# Mutating an antibody Fv against a DUF3303 domain-containing protein

The target is a DUF3303 domain-containing protein: MLFMIIERFRSGDAAPVYARFRSQGRLAPEGLKYISSWVSEDMSHCYQLMEADKTELLDEWMSNWKDLVDFEVVPVVTSAEASARAGKEEEKQCPQGSATE

The starting antibody Fv is: VH: EVQLVESGGGLVQPGGSLRLSCAASGFTINNFFMNWVRQAPGKGLEWVGEIINFGIFNTTHYAESVKGRFTISRDDSKNSLYLQMNSLKTEDTAVYYCARSGQGNKKKEKKKKKKNPWGQGTTVTVSS VL: DIVMTQTPLSLSVTPGQPASISCKSSQSLVNIYGITLLNWVLQKPGQSPQRLIYEASNRSSGVPDRFSGSGSGTDFTLKISRVEAEDVGVYYCMQFLTPWTFGQGTKLEIK

The two are predicted to dock like this:
């Protein structure tokens, strides 16, 4: 499952986050995969794409950082997956045309 | 078992270029600061640069002696770190090591059997 | 830059005798979380560096109990309780509170 993680530094200061990362790393549990991140042009937000099979992995990771960072977790799908869903909804709206019930 | 294996060293003329690789296993390089360190013949260890990818900390830093000539990058899909060396000078002759910064989760790391965060090195010789 | 100063730069030790290496930093290596960001590294002849001690006092996996690290703030010591022939090499202290810097190294030889 893919998640867009929206991060805001609580104090507006990234230095404590940097210090913890330097000494301890990301503190991501096994099975939680960092894919990519983007920072808003005004430096106020970080948007981080992550992959995990269980939401508990995200909770574990965020617990190591919640004193420094406010998180919003948005489940996402790829555009290809979104397209496939739209196609399946059209097939469901095609009554009786599928001969096999 | 943390392992780092460097490759890509060789003989090159001054002004030439080389690209070094570092393959990591037993940990995910994207979860740590990663470093290049070099050692000239008969000399001590010298830090070359670092790379980090964590939110707004998606940056590289370099020793002044290599700034503008060397570039650190990584490929997360291959769990590999790279050092692109351009405009090489004879004083760049050294064994180059990659190394991991930090310990990670101290409780989990103490249970691992072997944890040398340094690679074996690859030799770069810059000579006419 | 944080300057790391090692003493002595060379040490010749009879097997079975203790050895002690001092490392001083130009500023405290304790971060805002109370973690001391100092490592000791050994480079044996013809080999790559290997980490001996991390965070000032913790032995890395596979490092014999005769090695110990101590100190805090700016003053650090590596001790070998009984030197063995396999301990020959160059010992470096290094800091990673900022971009890495190393001490000059201490060459340990058997006499």
């Amino acid at each position: 499952m893919l998640f867009m993680i929206i991060e805001r530094f609580r104090s507006g200061d990234a230095a404590p986050v940097y210090a913890r990362f330097r000494s301890q790393g990301r503190l991501a549990p096994e099975g939680l995969k960092y894919i990519s991140s983007w920072v808003s042009e005004d430096m106020s937000h970080c948007y981080q794409l992550m992959e995990a099979d269980k939401t508990e992995l995200l909770d574990e990771w965020m617990s190591n950082w919640k004193d420094l960072v406010d998180f919003e977790v948005v489940p996402v799908v790829t555009s290809a997956e979104a397209s496939a869903r739209a196609g399946k909804e059209e097939e469901k709206q095609c009554p009786q045309g599928s001969a096999t019930e | 078992e943390v392992q780092l294996v460097e490759s890509g060293g060789g003989l090159v003329q001054p002004g030439g270029s080389l690209r070094l690789s570092c393959a990591a296993s037993g940990f995910t390089i994207n979860n740590f600061f990663m470093n290049w360190v070099r050692q000239a013949p008969g000399k001590g260890l010298e830090w070359v640069g670092e790379i980090i990818n964590f939110g707004i900390f998606n940056t590289t830093h370099y020793a002044e002696s290599v700034k503008g000539r060397f570039t650190i990058s990584r490929d997360d899909s291959k769990n590999s770190l790279y050092l692109q060396m351009n405009s090489l000078k004879t004083e760049d002759t050294a064994v180059y090591y990659c190394a991991r910064s930090g310990q990670g989760n101290k409780k989990k790391e103490k249970k691992k059997k072997k944890k040398n965060p340094w690679g074996q090195g690859t030799t770069v010789t810059v000579s006419s | 830059d944080i300057v790391m100063t090692q003493t002595p730069l060379s040490l010749s030790v009879t097997p079975g005798q203790p050895a002690s290496i001092s490392c001083k930093s130009s500023q405290s290596l304790v971060n805002i979380y109370g973690i001391t960001l100092l490592n000791w590294v050994l480079q044996k002849p013809g080999q790559s560096p290997q980490r001996l001690i991390y965070e000032a006092s913790n032995r890395s996996s596979g490092v014999p109990d005769r090695f110990s690290g101590s100190g805090s703030g700016t003053d650090f010591t590596l001790k070998i309780s009984r030197v063995e022939a396999e301990d020959v090499g160059v010992y470096y202290c290094m800091q990673f509170l900022t971009p890495w810097t190393f001490g000059q190294g201490t060459k340990l030889e058997i006499k």

The site centres on a target helix running from A14 to Q24, the following loop carrying R26, and nearby strands bearing Y34 and V39. Numbering is sequential along each chain and follows no antibody scheme. All structures and binding effects here are computed, not measured, and may be mistaken.

Each mutant is compared with the parent sequence, meaning the best design so far. A mutation is carried forward only if it improves predicted binding.

## The CDR-L1 edge

Does light-chain Y33W weaken binding?

Result: Yes, it is predicted to. In CDR-L1, the tyrosine hydrogen-bonds to the backbone of target P16 and rests against A19 and R20. Tryptophan touches target P16 and L68 instead and makes no such bond. The larger ring, lacking a hydroxyl, seems to give up more than it recovers.

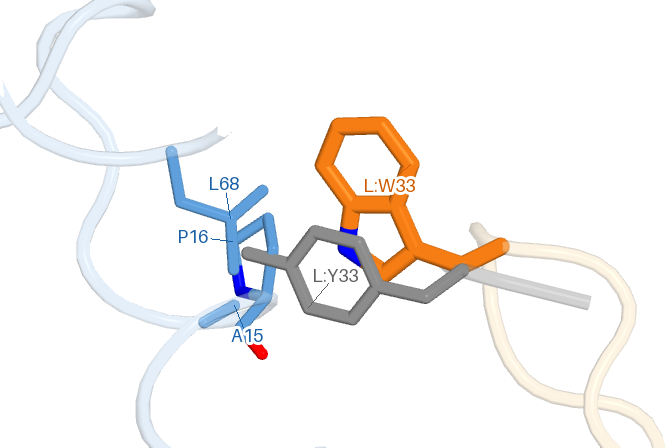
Light-chain Y33W near target A15, P16 and L68, with the old binder laid onto the new pose, the old side chain gray, the new one orange and target residues blue. Here and below, any dashes link polar atoms that lie close in one sampled model; only those that persist from model to model count as bonds in the text.

True or false: light-chain Y33D would cost the antibody some of its binding.

Result: False; predicted binding is retained, though not improved, so tyrosine stays. Aspartate trades the tyrosine's contacts for a salt bridge with target R20, but also sits near the like charge of target D67. These effects may roughly cancel.

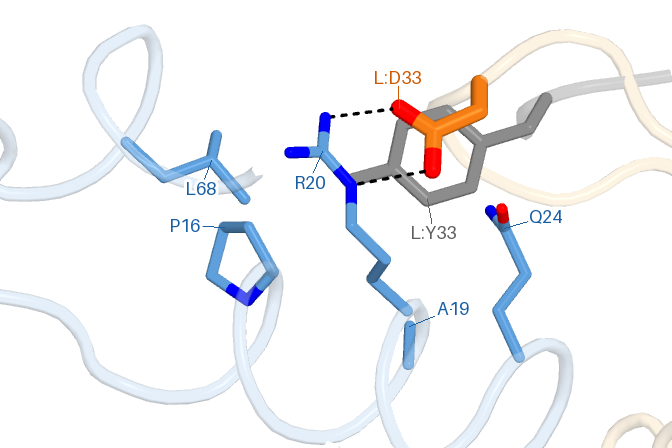
Light-chain Y33D with target P16, A19, R20, Q24 and L68.

## The heavy chain around the target helix

Does the heavy-chain E50N mutant hold on to the target more tightly?

Result: Seemingly not; its predicted grip loosens greatly. This CDR-H2 glutamate forms a salt bridge with target R22, which the shorter, neutral asparagine cannot reproduce. The mutant cannot be placed reliably on the target, so its contacts are unknown, but losing the charge pair is the likely cause.

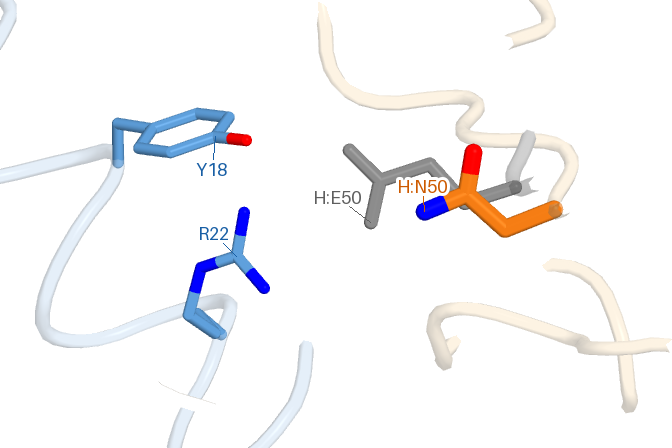
Heavy-chain E50N with target Y18 and R22.

Plainly put, does heavy-chain F33L help or harm binding?

Result: Neither, really, according to the prediction. The CDR-H1 phenylalanine lies against target Y18, F21 and R22, whereas leucine reaches only R22. The aromatic ring appears dispensable, but the parent sequence is unchanged.

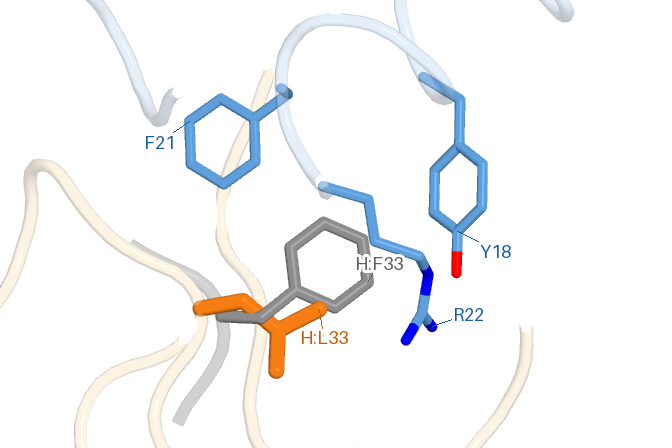
Heavy-chain F33L with target Y18, F21 and R22.

Is the heavy-chain F54A mutant better, worse or the same as the parent sequence?

Result: Better in predicted binding, and F54A is carried forward. In CDR-H2, phenylalanine touches target V17 and F21, while alanine keeps only F21. Light-chain L37 also loses its contact with target S23. These losses do not explain the gain; perhaps the bulky ring fits only with some strain.

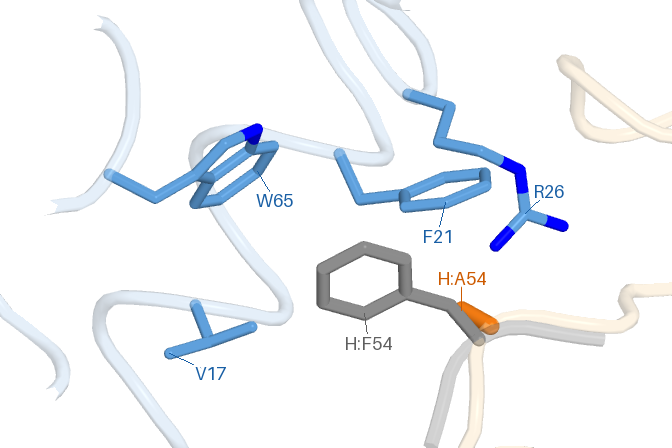
Heavy-chain F54A with target V17, F21, R26 and W65.

Does heavy-chain I56P weaken binding?

Result: No, computed binding looks unaffected, and the mutation is not kept. This CDR-H2 isoleucine covers a hydrophobic patch of target F9, A14, V39 and M43. Proline keeps all but M43, while heavy-chain S101 gains a hydrogen bond to the backbone of target R22. The exchange seems about even.

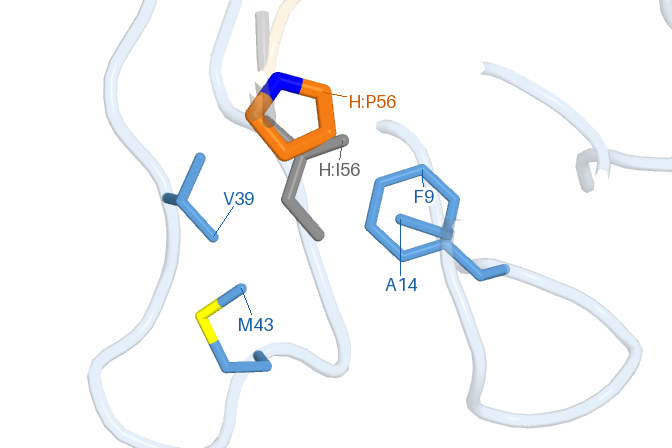
Heavy-chain I56P with target F9, A14, V39 and M43.

## CDR-H1 and the surrounding loops

True or false: heavy-chain N30F would cost the antibody some of its binding.

Result: True, some predicted binding is lost. Phenylalanine preserves this CDR-H1 position's backbone hydrogen bond to target R26 and its contact with Y34, and adds packing against R26 and M50.

Its surroundings rearrange, however. Heavy-chain N31 exchanges a hydrogen bond to target R26 for one to the backbone of A28. Heavy-chain F32 and I56 lose target G25 and A14, respectively, while heavy-chain F57 and D76 pick up target F9 and Y34. Disturbing the fit around the target loop probably outweighs the added packing.

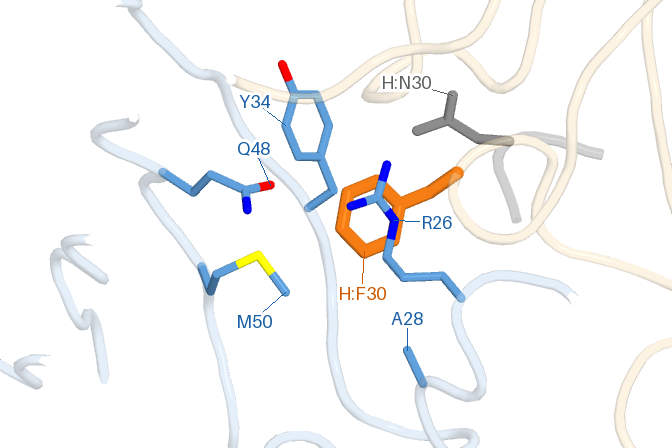
Heavy-chain N30F with target R26, A28, Y34, Q48 and M50.

Does the light-chain F96Y mutant hold on to the target more tightly?

Result: Seemingly not; its modelled grip stays similar, so phenylalanine remains. Either ring at this CDR-L3 position only grazes target R22 and S23, and the added hydroxyl finds no hydrogen-bond partner on the target.

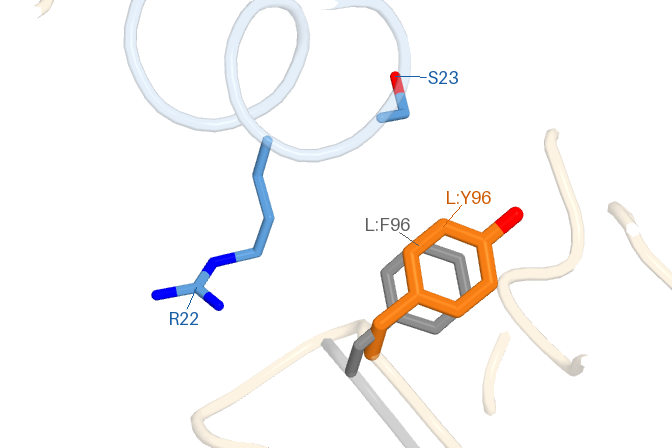
Light-chain F96Y with target R22 and S23.

Does heavy-chain F33I help or harm binding?

Result: It is predicted to help, and joins F54A in the parent sequence. Isoleucine gives up the phenylalanine's contact with target Y18 but keeps F21 and R22. Leucine keeps only R22, so branching closer to the backbone may suit this surface better. The comparison is imperfect, because the leucine mutant lacks heavy-chain F54A.

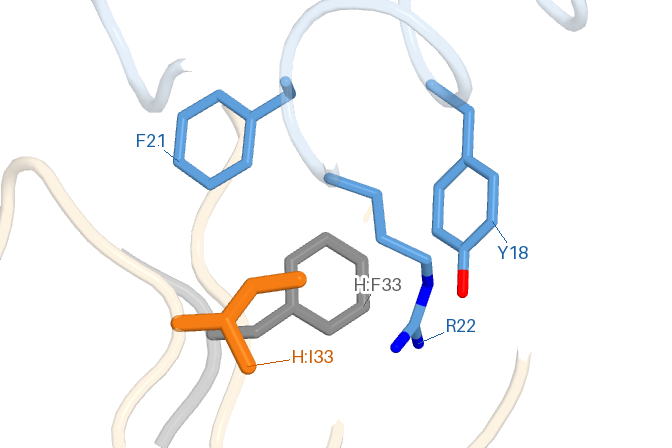
Heavy-chain F33I with target Y18, F21 and R22.

Is the heavy-chain G55Y mutant better, worse or the same as the parent sequence?

Result: Worse, by prediction. The backbone of this CDR-H2 glycine hydrogen-bonds to target S37. Tyrosine loses that bond and presses against target E7, F9, V17, C46 and W61. Meanwhile, heavy-chain I52 leaves target F21 and heavy-chain N30 gains contact with target Y34. Making room for the ring probably displaces the loop from a better position.

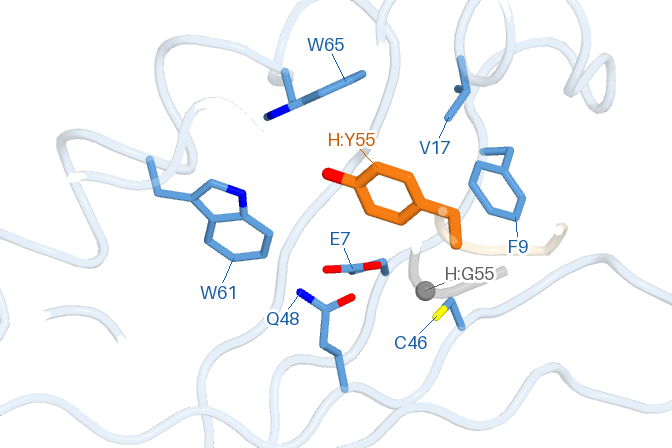
Heavy-chain G55Y with target E7, F9, V17, C46, Q48, W61 and W65.

Does heavy-chain F27P weaken binding?

Result: Yes, in the model it does. This CDR-H1 phenylalanine only brushes target E30, and proline makes no lasting target contact, so the contacts explain little. The ring may support the loop's shape, or proline may bend its backbone unfavorably.

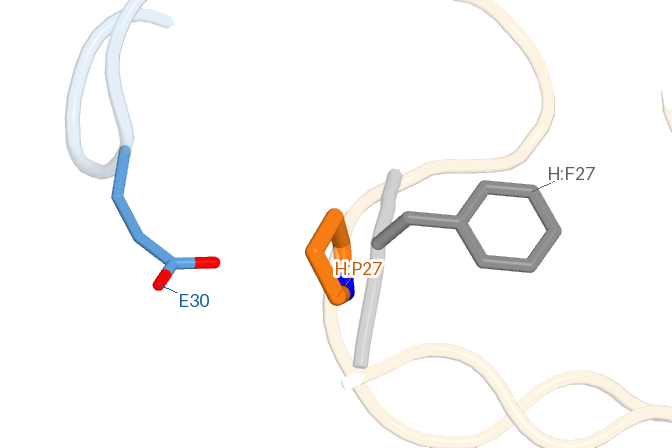
Heavy-chain F27P with target E30.

## CDR-H2 and the target strands

True or false: heavy-chain I56P, made in the parent sequence carrying F33I+F54A, would cost some binding.

Result: False; it gains predicted binding and is carried forward. Proline keeps the isoleucine's contacts with target F9 and A14, and exchanges V39 and M43 for V17. Light-chain Y33 gains contact with target L68, and the backbone of light-chain T98 gains a hydrogen bond to target R22.

The same mutation is neutral without heavy-chain F33I. This suggests that the value of a compact, rigid residue here depends on how the rest of the antibody sits.

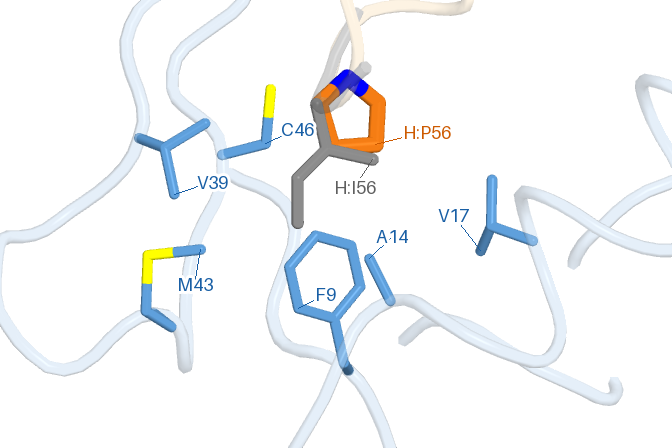
Heavy-chain I56P with target F9, A14, V17, V39, M43 and C46.

Does the heavy-chain P56M mutant hold on to the target more tightly?

Result: Seemingly not; its computed grip loosens. Methionine still touches target F9 and A14, but reaches V39 in place of V17, and light-chain Y33 loses target L68. This resembles the isoleucine arrangement, suggesting that proline's shape or stiffness offers something a longer hydrophobic chain does not.

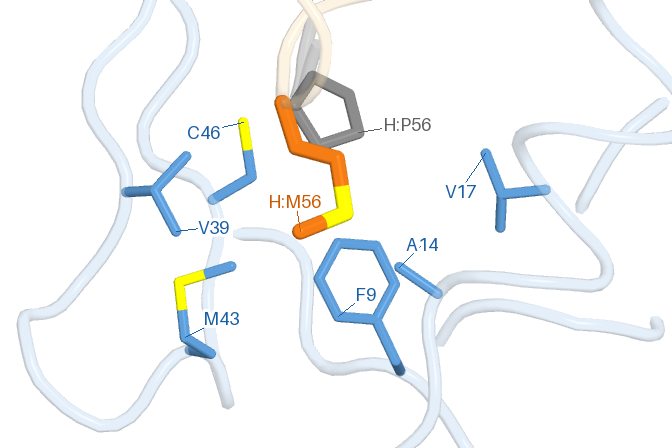
Heavy-chain P56M with target F9, A14, V17, V39, M43 and C46.

In plain terms, does heavy-chain N53D help or harm binding?

Result: It harms predicted binding. Both residues hydrogen-bond through their backbone to target R26, and both hydrogen-bond to and lean on target Y34. Elsewhere, heavy-chain N30 gains a hydrogen bond to the backbone of target Y34, while heavy-chain I52 loses target F21. The direct contacts do not explain the drop; the lost packing or the cost of partly burying a charge might.

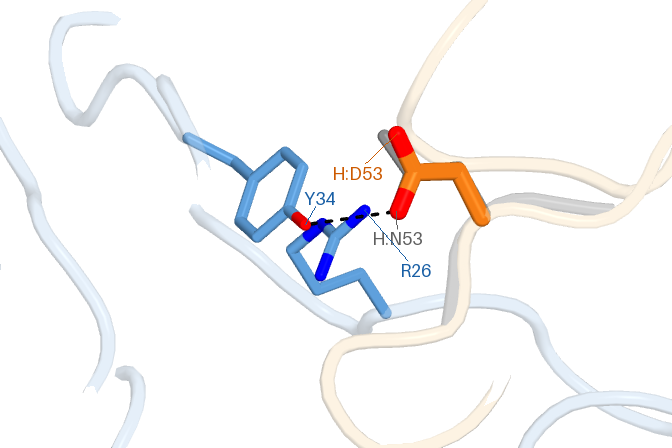
Heavy-chain N53D with target R26 and Y34.

Is the heavy-chain G55F mutant better, worse or the same as the parent sequence?

Result: Far worse in predicted binding. Phenylalanine meets target E7, F9, V17, C46 and V69, but the glycine's backbone hydrogen bond to target S37 disappears. Heavy-chain N30 gains contact with target Y34, and light-chain Y33 loses target L68. As with tyrosine, broad new packing apparently cannot replace the close backbone approach that glycine allows.

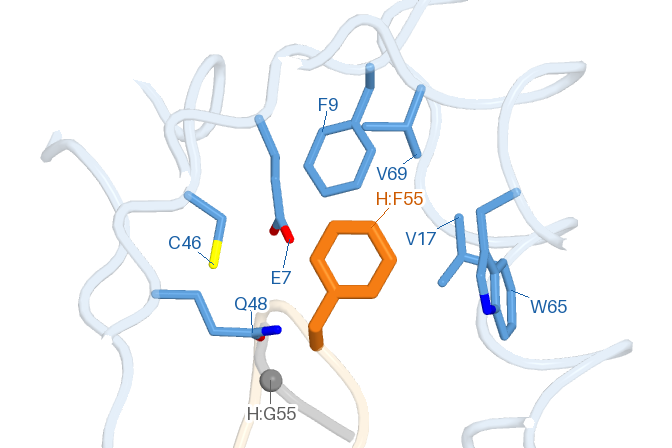
Heavy-chain G55F with target E7, F9, V17, C46, Q48, W65 and V69.

## The whole interface

The best design overall carries heavy-chain F33I+F54A+I56P. Its predicted binding is far better than that of the starting antibody, and its interface is modelled with confidence.

Its sequence is: VH: EVQLVESGGGLVQPGGSLRLSCAASGFTINNFIMNWVRQAPGKGLEWVGEIINAGPFNTTHYAESVKGRFTISRDDSKNSLYLQMNSLKTEDTAVYYCARSGQGNKKKEKKKKKKNPWGQGTTVTVSS VL: DIVMTQTPLSLSVTPGQPASISCKSSQSLVNIYGITLLNWVLQKPGQSPQRLIYEASNRSSGVPDRFSGSGSGTDFTLKISRVEAEDVGVYYCMQFLTPWTFGQGTKLEIK

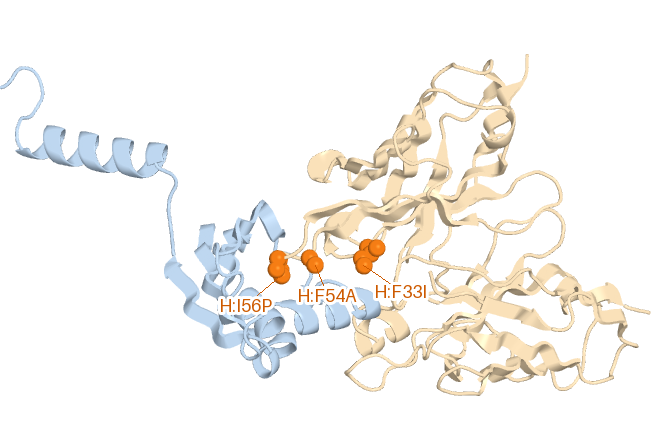
The final complex, with the target pale blue, the antibody pale orange and the side chains of heavy-chain F33I+F54A+I56P as orange spheres.

The predictions favor a binder anchored by polar contacts. Heavy-chain E50 supplies a negative charge for target R22, heavy-chain N30, N31 and N53 hydrogen-bond to target R26, and heavy-chain G55 brings its backbone to target S37.

Around these anchors, they favor compact hydrophobic side chains: heavy-chain I33 and A54 against target F21 and, in that setting, heavy-chain P56 against target F9, A14 and V17. Heavy-chain I52 and F57 cover target Y18, and heavy-chain K108 pairs with target E60, though no mutant tests these positions. At light-chain position 33, tyrosine and aspartate each make a polar contact with the helix and fare similarly.

The predictions argue against tryptophan at that light-chain position. In the heavy chain, they disfavor phenylalanine at 30, proline at 27, aspartate at 53 and methionine at 56 and, most of all, an aromatic ring at 55 or loss of the charge at 50.